Designing a minibinder against phosphoenolpyruvate guanylyltransferase

The surface this binder covers is formed mostly by helices of the target, a phosphoenolpyruvate guanylyltransferase from Streptomycetaceae. It combines a patch of nonpolar side chains with charged and polar neighbours. The binder is a helical protein of 85 residues. All structures here are models, and every verdict on binding comes from computation, not experiment.

Target sequence: MWSVVLPVKPFSSAKSRLAAGLGPWRRELAHAFFLDTLRAVRATTGVRTVVVVTSDPLAATQARTMGAAVCPDTPGLGLNAAVRAGAARAAALNPRGPVAVLTADLPGLRPQELAEVLAQALRHRRTFVPDHTGTGTTVLTSLVPAALSPSFGAGSARSHAASGAFSIGPAADSGLRLDVDTPEDLVLATRRGVGSFTTAVLRLREALDPTAGPAHDVAASASS

Starting binder: MSKKERVLEYLNRVLDESTEPEAAAIWLLISLLEEAFERNPDVPDEVVIEALLESRRGKATIKVLRELSKDEGFIERIVEKVRSL

Modelled complex:
């Protein structure tokens, strides 16, 4: 039974590339992406323990409400430090379980997609899943939590491969690969289907601004 | 407890007991209320709540939540409770 670690940045500073076309909605969208991701993870067969690593009090409260454990994040130490802290917390809560780290920006994630990758990951000491562009990482796993060795950041798919992690590649349009950082990413995710939390924010935005839409959002982001 | 605290405690309890799509509906209402309180720290809680619920954004939120909910009248019961707490 797996432990899953979700590192979460403060929503006030999240998703800056969405600001140009979606500026007033950036914070709400970051919240919604996190909740849709967490709900999908909690619904995944084979996941026993979920650890949310955050310094954001709202994210911490929401994580506990949805049955996740909370691990404090020390601001300024970066994503990989947060991931290592979360993996240590997961090992304390689930000592015999392998660990998976996911980014918390996968609003189209379906529980079956994660379950399939986790089943494959049991065949390898460490694995990773590249994001939809092929350059980043949305999942990193280790059968032994202390051996996780995270290298998240720019070009992390190559870094994880070079460190010996086995690449698991679901289809490029899998919700497990569709991390949303830009308006173009949001268009892709929305076409495939997003969870209820993201849907609610998008429906509210549409109701308040009838000119809002993918073409406008993409055009506005290009001028930033 | 303040009205803000009673309302948020109630809505978080409803959220905890809900499944999708109702959970998403309650979360969005909580998020808008928290933003309204954050922006209006010196305004009495009941004034902030009513101003939000009667605002263009609040009415649009309630409409969207009604459209997403499978339980007829769910959102109306929640809004009525929020006003009465």
């Amino acid at each position: 039974m797996w432990s899953v670690v979700l590192p979460v940045k403060p929503f006030s500073s999240a998703k800056s590339r969405l600001a140009a076309g979606l500026g007033p909605w950036r914070r709400e969208l970051a919240h919604a992406f996190f909740l849709d991701t967490l709900r999908a993870v909690r619904a995944t067969t084979g996941v026993r323990t979920v650890v949310v690593v955050t310094s954001d009090p709202l994210a911490a409260t929401q994580a506990r409400t949805m049955g996740a454990a909370v691990c404090p994040d020390t601001p300024g130490l970066g994503l990989n430090a947060a991931v290592r802290a979360g993996a240590a917390r997961a090992a304390a809560l689930n000592p015999r379980g392998p660990v998976a780290v996911l980014t918390a920006d996968l609003p189209g994630l379906r529980p079956q997609e994660l379950a399939e990758v986790l089943a494959q990951a049991l065949r390898h000491r460490r694995t990773f899943v590249p994001d939809h562009t092929g350059t980043g990482t949305t999942v990193l796993t280790s059968l032994v939590p202390a051996a996780l060795s995270p290298s998240f950041g720019a070009g992390s798919a190559r870094s994880h491969a070079a460190s010996g992690a086995f690449s698991i590649g679901p289809a490029a349009d899998s919700g497990l690969r569709l991390d949303v950082d830009t308006p173009e990413d949001l268009v892709l995710a929305t076409r495939r289907g997003v969870g209820s939390f993201t849907t609610a924010v998008l429906r509210l935005r549409e109701a308040l601004d009838p000119t809002a839409g993918p073409a406008h959002d993409v055009a506005a982001s290009a001028s930033s | 407890m303040s009205k803000k605290e009673r309302v948020l405690e109630y809505l978080n309890r409803v959220l905890d007991e809900s499944t999708e799509p109702e959970a998403a509906a309650i979360w969005l209402l909580i998020s808008l209320l928290e933003e309204a309180f954050e922006r209006n720290p010196d305004v009495p809680d009941e004034v902030v709540i009513e101003a939000l619920l009667e605002s263009r954004r609040g009415k649009a939120t309630i409409k969207v939540l009604r459209e997403l909910s499978k339980d007829e009248g769910f959102i109306e019961r929640i809004v009525e409770k929020v006003r009465s707490l």

Each round mutates the baseline, meaning the best design so far. Mutations are always in the binder, and a variant is carried forward only if it scores above the baseline.

Problem. Round 1 combines E34K, E35L and R57N. E34 grazes target L58, E35 lies near the like-charged target E28, and R57 forms a salt bridge with that glutamate while resting on target L208. How does the variant fare?

Solution. It scores below the baseline. The binder shifts, N57 keeps L208 but loses the salt bridge, and binder R56 and A60 lose their contacts with L208. A looser hold there may outweigh any relief from removing E35's charge.

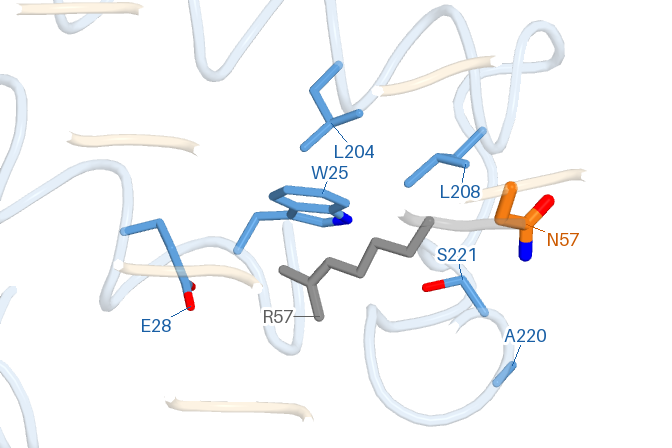
R57N near target W25, E28 and L208, with the old side chain gray, the new one orange and target residues blue. Only one of the repeated predictions is pictured each time, with dashes for its possible hydrogen bonds; some don't hold up in repeat predictions, and the text doesn't count them.

Problem. Round 2 brings P21A, A24N and A60Q. P21 brushes target S196, A24 sits against target S196 and F197, and A60 against target L208. What happens?

Solution. The set is predicted to be strongly deleterious, and no reliable binding arrangement emerges. Larger polar groups may fit poorly where alanines meet nonpolar surface, though no one mutation can be blamed.

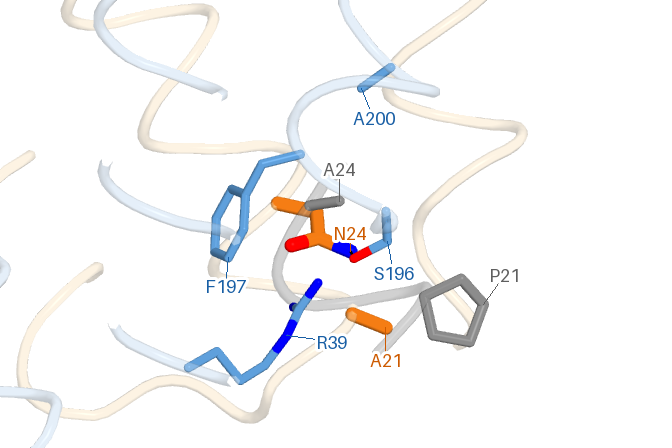
A24N and P21A with target R39, S196, F197 and A200.

Problem. Round 3 tests E20L and S31R. E20, in a loop, makes a salt bridge with target R39 and a hydrogen bond to target S196, although it lies near the acidic target D36. S31 has no consistent partner. Does the pair help?

Solution. It is predicted to be deleterious. L20 lies against target R39, S196 and F197, and R31 against target H31. The added packing probably fails to repay the glutamate's lost polar bonds.

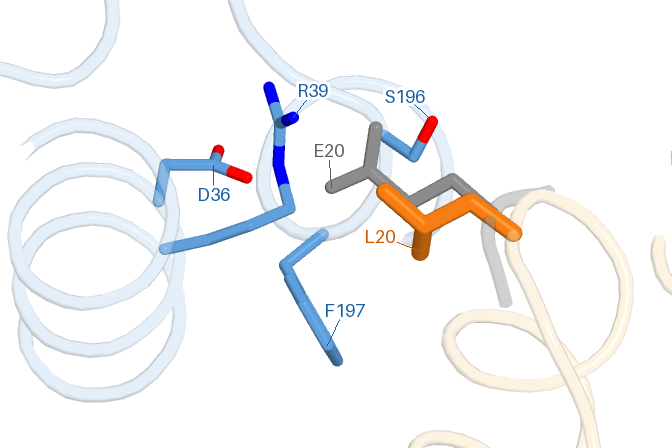
E20L with target D36, R39, S196 and F197.

Problem. Round 4 makes only D16N, in helix 1, where the aspartate rests against target T65. What does swapping an acid for an amide do?

Solution. The mutation is predicted to be beneficial and enters the baseline. N16 only grazes T65, so contacts do not explain the gain. A neutral group may simply be less costly to shield from water.

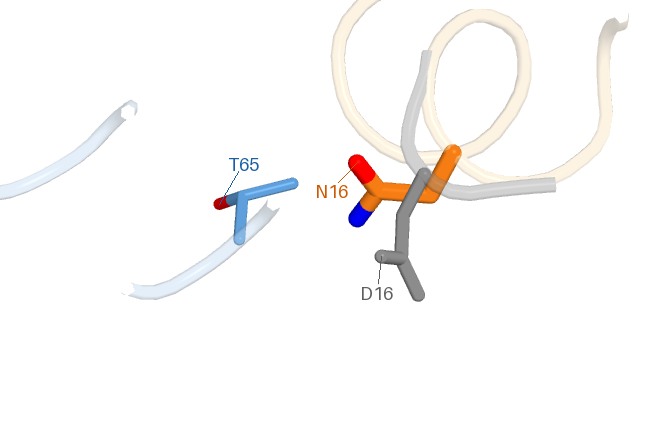
D16N beside target T65.

Problem. Round 5 pairs R57K with I75A. R57, in helix 4, contacts target E28 and L208, while I75, in helix 5, makes no lasting contact with the target. Where does this variant land?

Solution. It scores above the baseline, and both mutations stay. K57 gives up the salt bridge to target E28 but lies against target W25 and L208. Lysine's hydrocarbon stem may suit these nonpolar neighbours, although I75A could also contribute. The bridge itself appears dispensable.

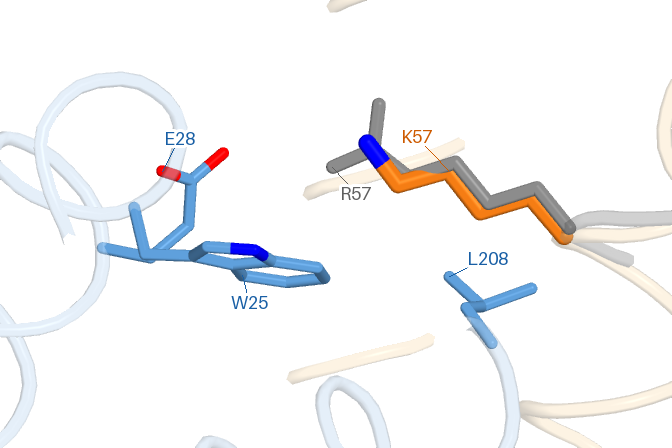
R57K with target W25, E28 and L208.

Problem. Round 6 introduces A24V, E38S and T61K. A24 meets target S196 and F197, while E38 and T61 lightly touch target R27 and L204, respectively. What is the effect?

Solution. The variant scores far below the baseline, and its placement on the target is uncertain. With no contacts to interpret, the cause is open. Valine branches close to the backbone and might sit awkwardly in helix 2.

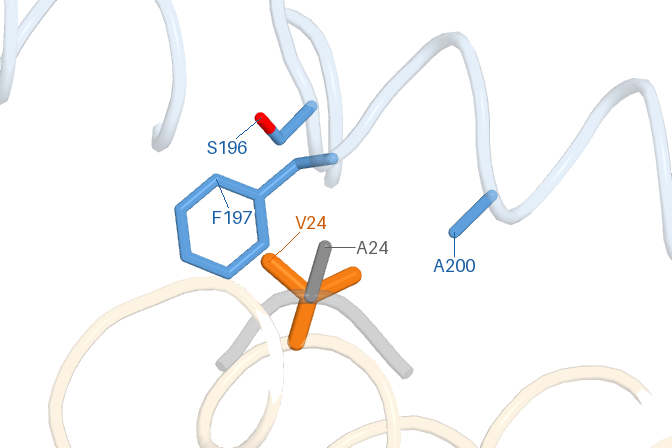
A24V with target S196, F197 and A200.

Problem. Round 7 adds aromatic rings through L32W, R56Y and E67Y. L32 skims target L204, R56 lies against target L208 and hydrogen-bonds to its backbone, and E67 forms a salt bridge with target R203. How are the rings received?

Solution. Together they are predicted to be strongly deleterious. W32 meets target L204, Y56 hydrogen-bonds to target E28, and Y67 contacts target R203 and A207. However, the binder shifts and its L28 leaves target A200 and L204. The new bulk seems to displace useful packing.

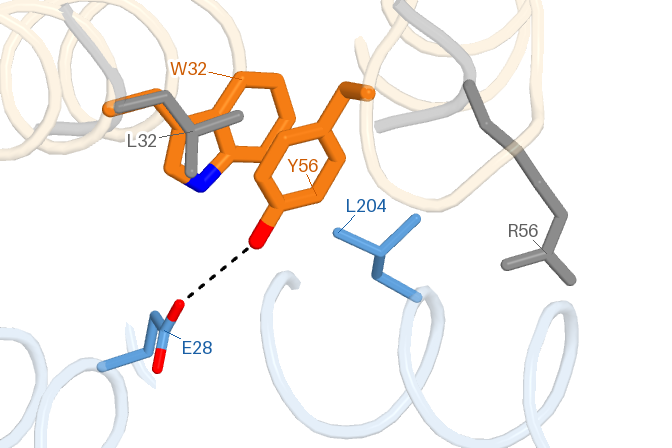
R56Y and L32W near target E28 and L204, with the old binder overlaid on the new pose.

Problem. Round 8 tries L32F and E67F at two of those sites, again replacing the light touch on target L204 and the bridge to target R203. What does phenylalanine do?

Solution. The variant scores below the baseline. The rings rest on L204 and R203, but the bridge is gone, along with binder E20's hydrogen bond to target S196 and binder K57's contact with target L208. Those losses plausibly outweigh the rings' contribution.

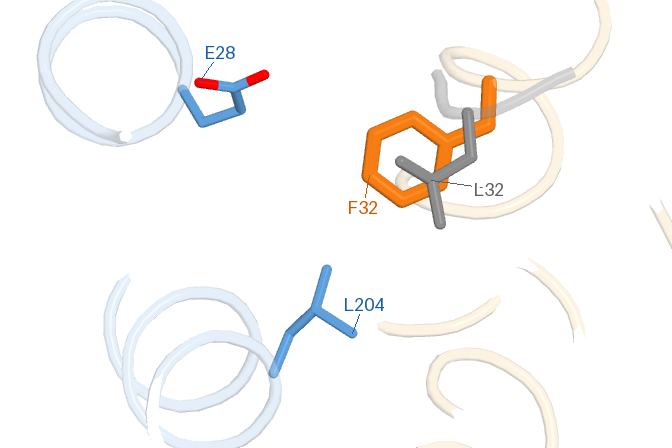
L32F with target E28 and L204.

Problem. Round 9 alters helix 2 with A24M, A25P and W27F. A24 meets target S196 and F197, A25 brushes target A200, and W27 sits among target H31, A32, L35, F197 and V201. What follows?

Solution. The trio is predicted to be beneficial and joins the baseline. F27 keeps the tryptophan's partners, M24 additionally reaches target A200, and P25 has no regular contact. The binder shifts, trading some packing by its E20 and V64 for hydrogen bonds from binder N12 to target Q62 and binder S31 to target H31. Binder I30 also meets target L58. A smaller ring beside a flexible methionine may seat the helix better.

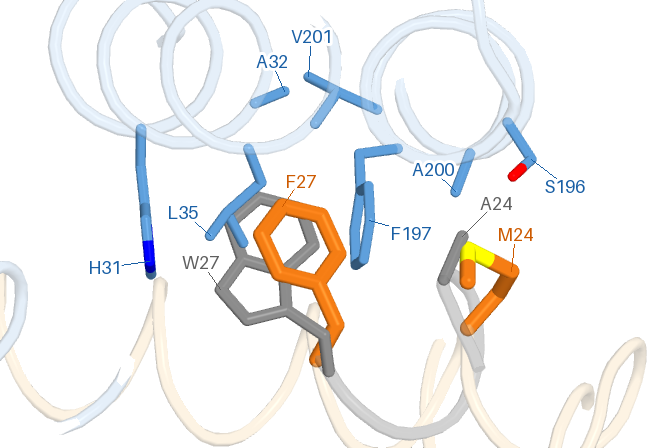
W27F and A24M with target H31, A32, L35, S196, F197, A200 and V201.

Problem. Round 10 makes E35G alone. E35 now lies against target R27, still close to the negative target E28. What comes of removing the side chain?

Solution. The variant scores above the baseline and replaces it. G35 hardly reaches R27, and binder E34 now lies near the acidic target D56. Relief of repulsion from target E28 is a plausible reason for the gain. Leucine also removed that charge in round 1, but came with other mutations.

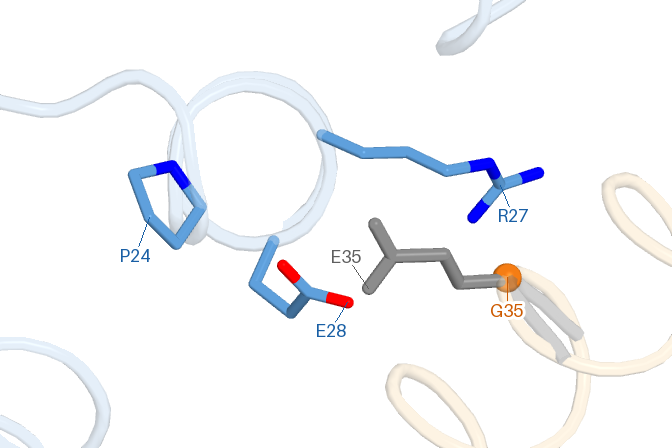
E35G with target P24, R27 and E28.

Problem. Round 11 restores tryptophan with F27W. F27 occupies the pocket lined by target H31, A32, L35, F197 and V201. How does the larger ring compare?

Solution. It is predicted to be deleterious. The binder adopts another orientation, with W27 against target R27, E28, H31 and L58. Tryptophan fitted the pocket in the starting design, so the preference for phenylalanine probably depends on later changes such as M24.

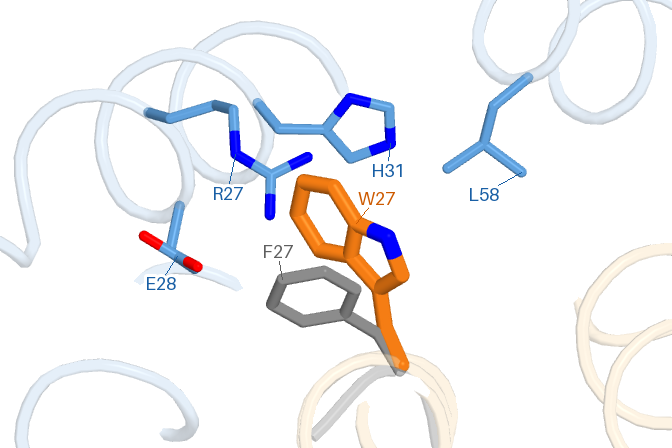
F27W with target R27, E28, H31 and L58, with the old binder overlaid on the new pose.

Problem. Round 12 combines L15Y and L32N. L15 grazes target Q62, and L32 now rests on target E28. What is the result?

Solution. The variant scores far below the baseline. Y15 reaches target F197, but N32 scarcely meets target E28. Binder R56 stops packing against target L208, and binder K57 loses a hydrogen bond to the backbone of target P24. These leucines may help position the helices.

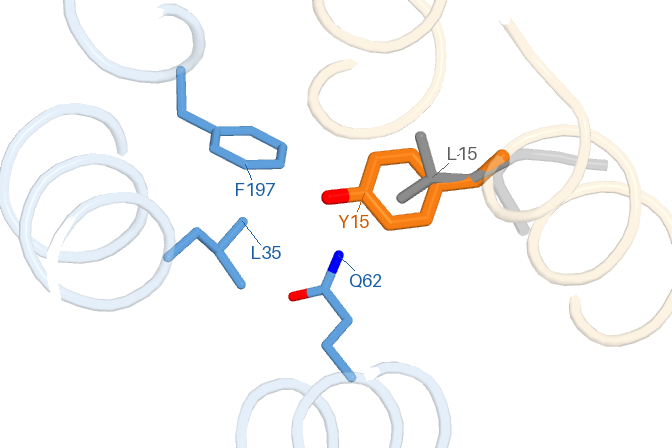
L15Y with target L35, Q62 and F197.

Problem. Round 13 tests L28K, L32V and E34I. L28 covers target A200, V201 and L204, L32 meets target E28, and E34 rests on target L58 and forms a salt bridge with target R27. How does this set do?

Solution. A strongly deleterious effect is predicted. The binder docks differently, with K28 bridging to target E28 and touching target W25 and L208, while V32 and I34 lack stable partners. A charge is likely unsuited to the nonpolar patch that L28 covered, though losing E34's bridge may matter too.

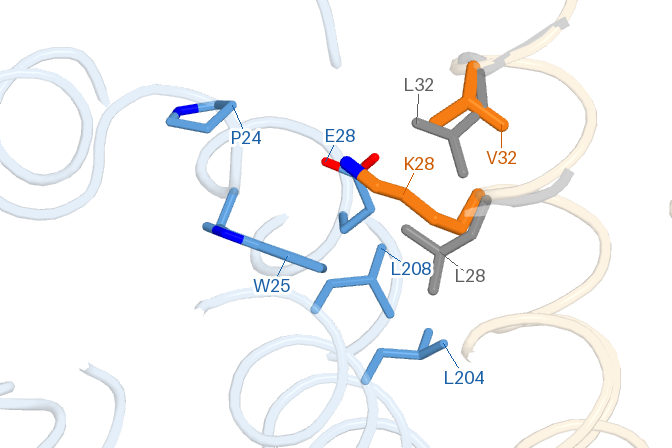
L28K and L32V with target W25, E28, L204 and L208, with the old binder overlaid on the new pose.

Problem. Round 14 changes helix 4 with K57N and A60P. K57 hydrogen-bonds to the backbone of target P24 and lies against target W25 and L208, and A60 also meets L208. What happens here?

Solution. The pair scores far below the baseline. The binder shifts, N57 loses contact, P60 moves to target A207, and binder R56 loses its hydrogen bond to target L208. Asparagine may be too short, and proline may distort the helix.

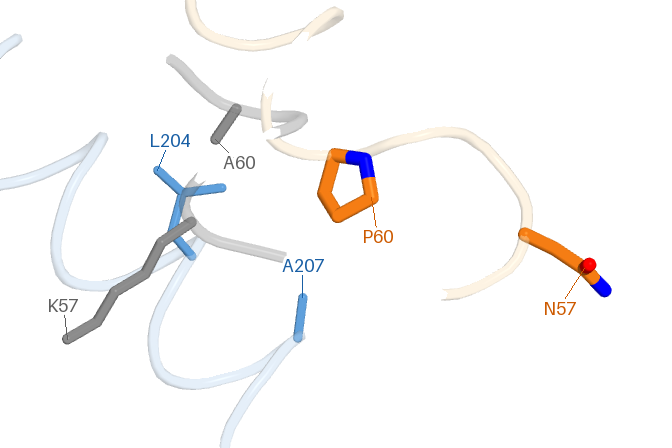
K57N and A60P with target L204 and A207, with the old binder overlaid on the new pose.

Problem. Round 15 brings E20L, S31E and K57H. E20 bonds to target R39 and S196, S31 to target H31, and K57 contacts target P24, W25 and L208. Where does the variant rank?

Solution. It scores far below the baseline and sits differently on the target. L20 merely brushes target F197, and H57 keeps only target L208. E31 pairs with target R27 but approaches the like-charged target E28. The new bridge probably cannot replace the lost polar bonds.

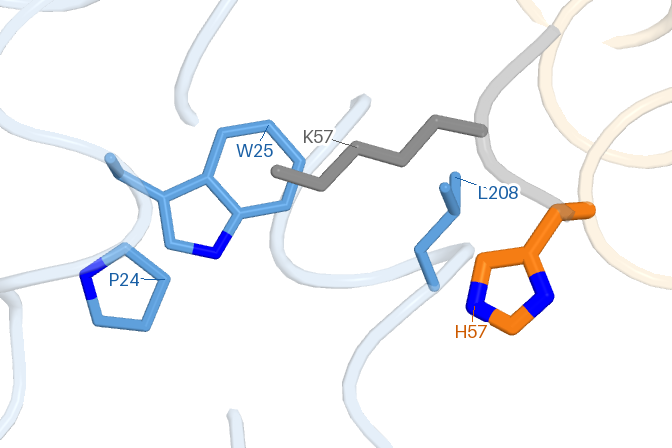
K57H with target P24, W25 and L208.

Problem. Round 16 makes L15V and N16H in helix 1. L15 lightly touches target Q62, and N16 rests on target T65. What do these mutations do?

Solution. They are predicted to be strongly deleterious. V15 loses contact, H16 stays on target T65, and binder E38 no longer packs against target S12. Such small contact changes do not account for so large a drop.

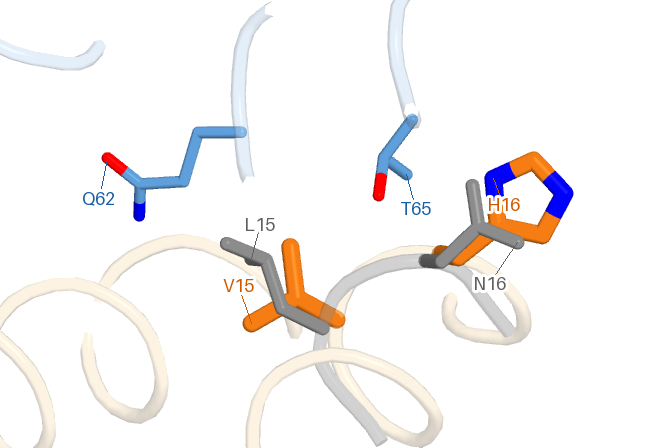
N16H and L15V with target Q62 and T65.

Problem. Round 17 makes F27K alone, replacing the ring that sits among target H31, A32, L35, F197 and V201. How does lysine compare?

Solution. It scores below the baseline. The binder reorients, and K27 forms a salt bridge with target E28 while touching target H31 and L58. The mostly nonpolar pocket presumably offers a charged group little, and the bridge does not make up for leaving it.

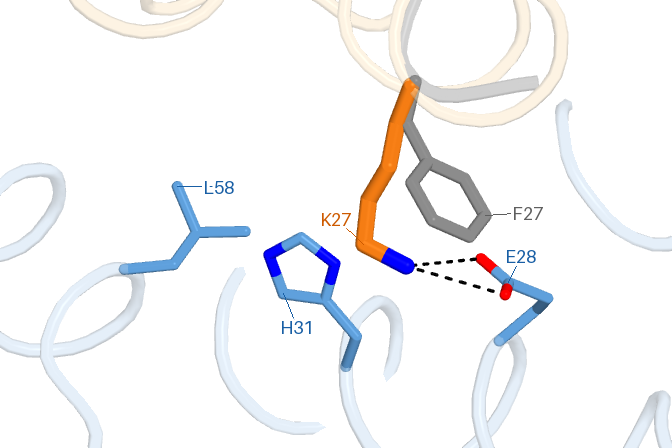
F27K with target E28, H31 and L58, with the old binder overlaid on the new pose.

Problem. Round 18 combines E20P, E34K and E38L. E20 bonds to target R39 and S196, E34 and E38 both form salt bridges with target R27, and E38 hydrogen-bonds to target S12. What is the outcome?

Solution. The set is predicted to be strongly deleterious, and the model finds no dependable docking position. Stripping acidic partners from the target's arginines is a likely cause, and K34 might also repel target R27.

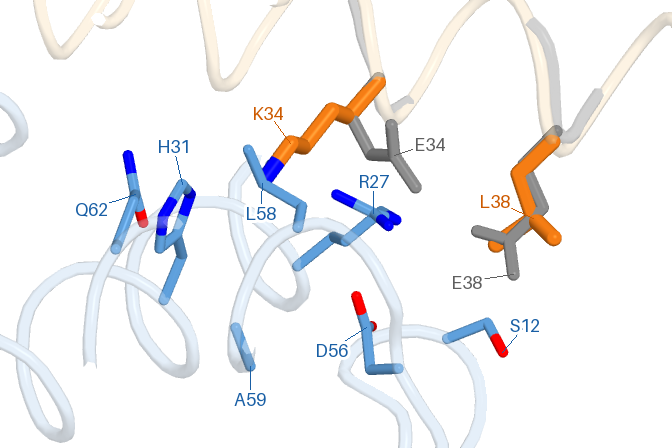
E34K and E38L with target S12, R27, D56 and L58, with the variant overlaid on the earlier design's pose.

The best design is the baseline set in round 10, carrying D16N, A24M, A25P, W27F, E35G, R57K and I75A. It scores far above the start, and its interface is predicted with confidence.

Final binder: MSKKERVLEYLNRVLNESTEPEAMPIFLLISLLEGAFERNPDVPDEVVIEALLESRKGKATIKVLRELSKDEGFAERIVEKVRSL

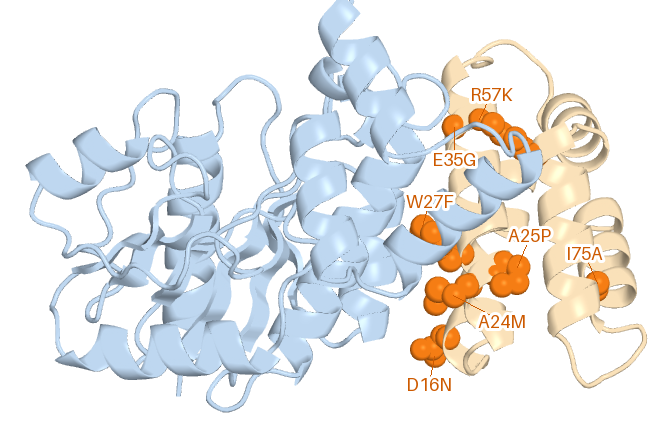
The final complex, with the target pale blue, the binder pale orange and side chains that differ from the start as orange spheres.

The predictions favor a nonpolar centre on binder helix 2. Phenylalanine at 27 fills the pocket around target L35, F197 and V201, methionine at 24 lies over target F197 and A200, and leucine at 28 covers target A200, V201 and L204. On helix 4, they favor R56, K57 and a small A60 around target L208.

At the rim, the predictions favor glutamate at binder 20 for target R39, and at 34 and 38 for target R27. Binder N12 and S31 supply hydrogen bonds, while neutral asparagine at 16 and glycine at 35 each score above the original acid. The models argue against a charge at 27 or 28, an acid at 35 beside target E28, aromatic rings at 32 and 67, and proline at 60. Apart from the single mutations at 16, 27 and 35, these preferences rest on modelled contacts and on mutations tested in groups, so they are less certain.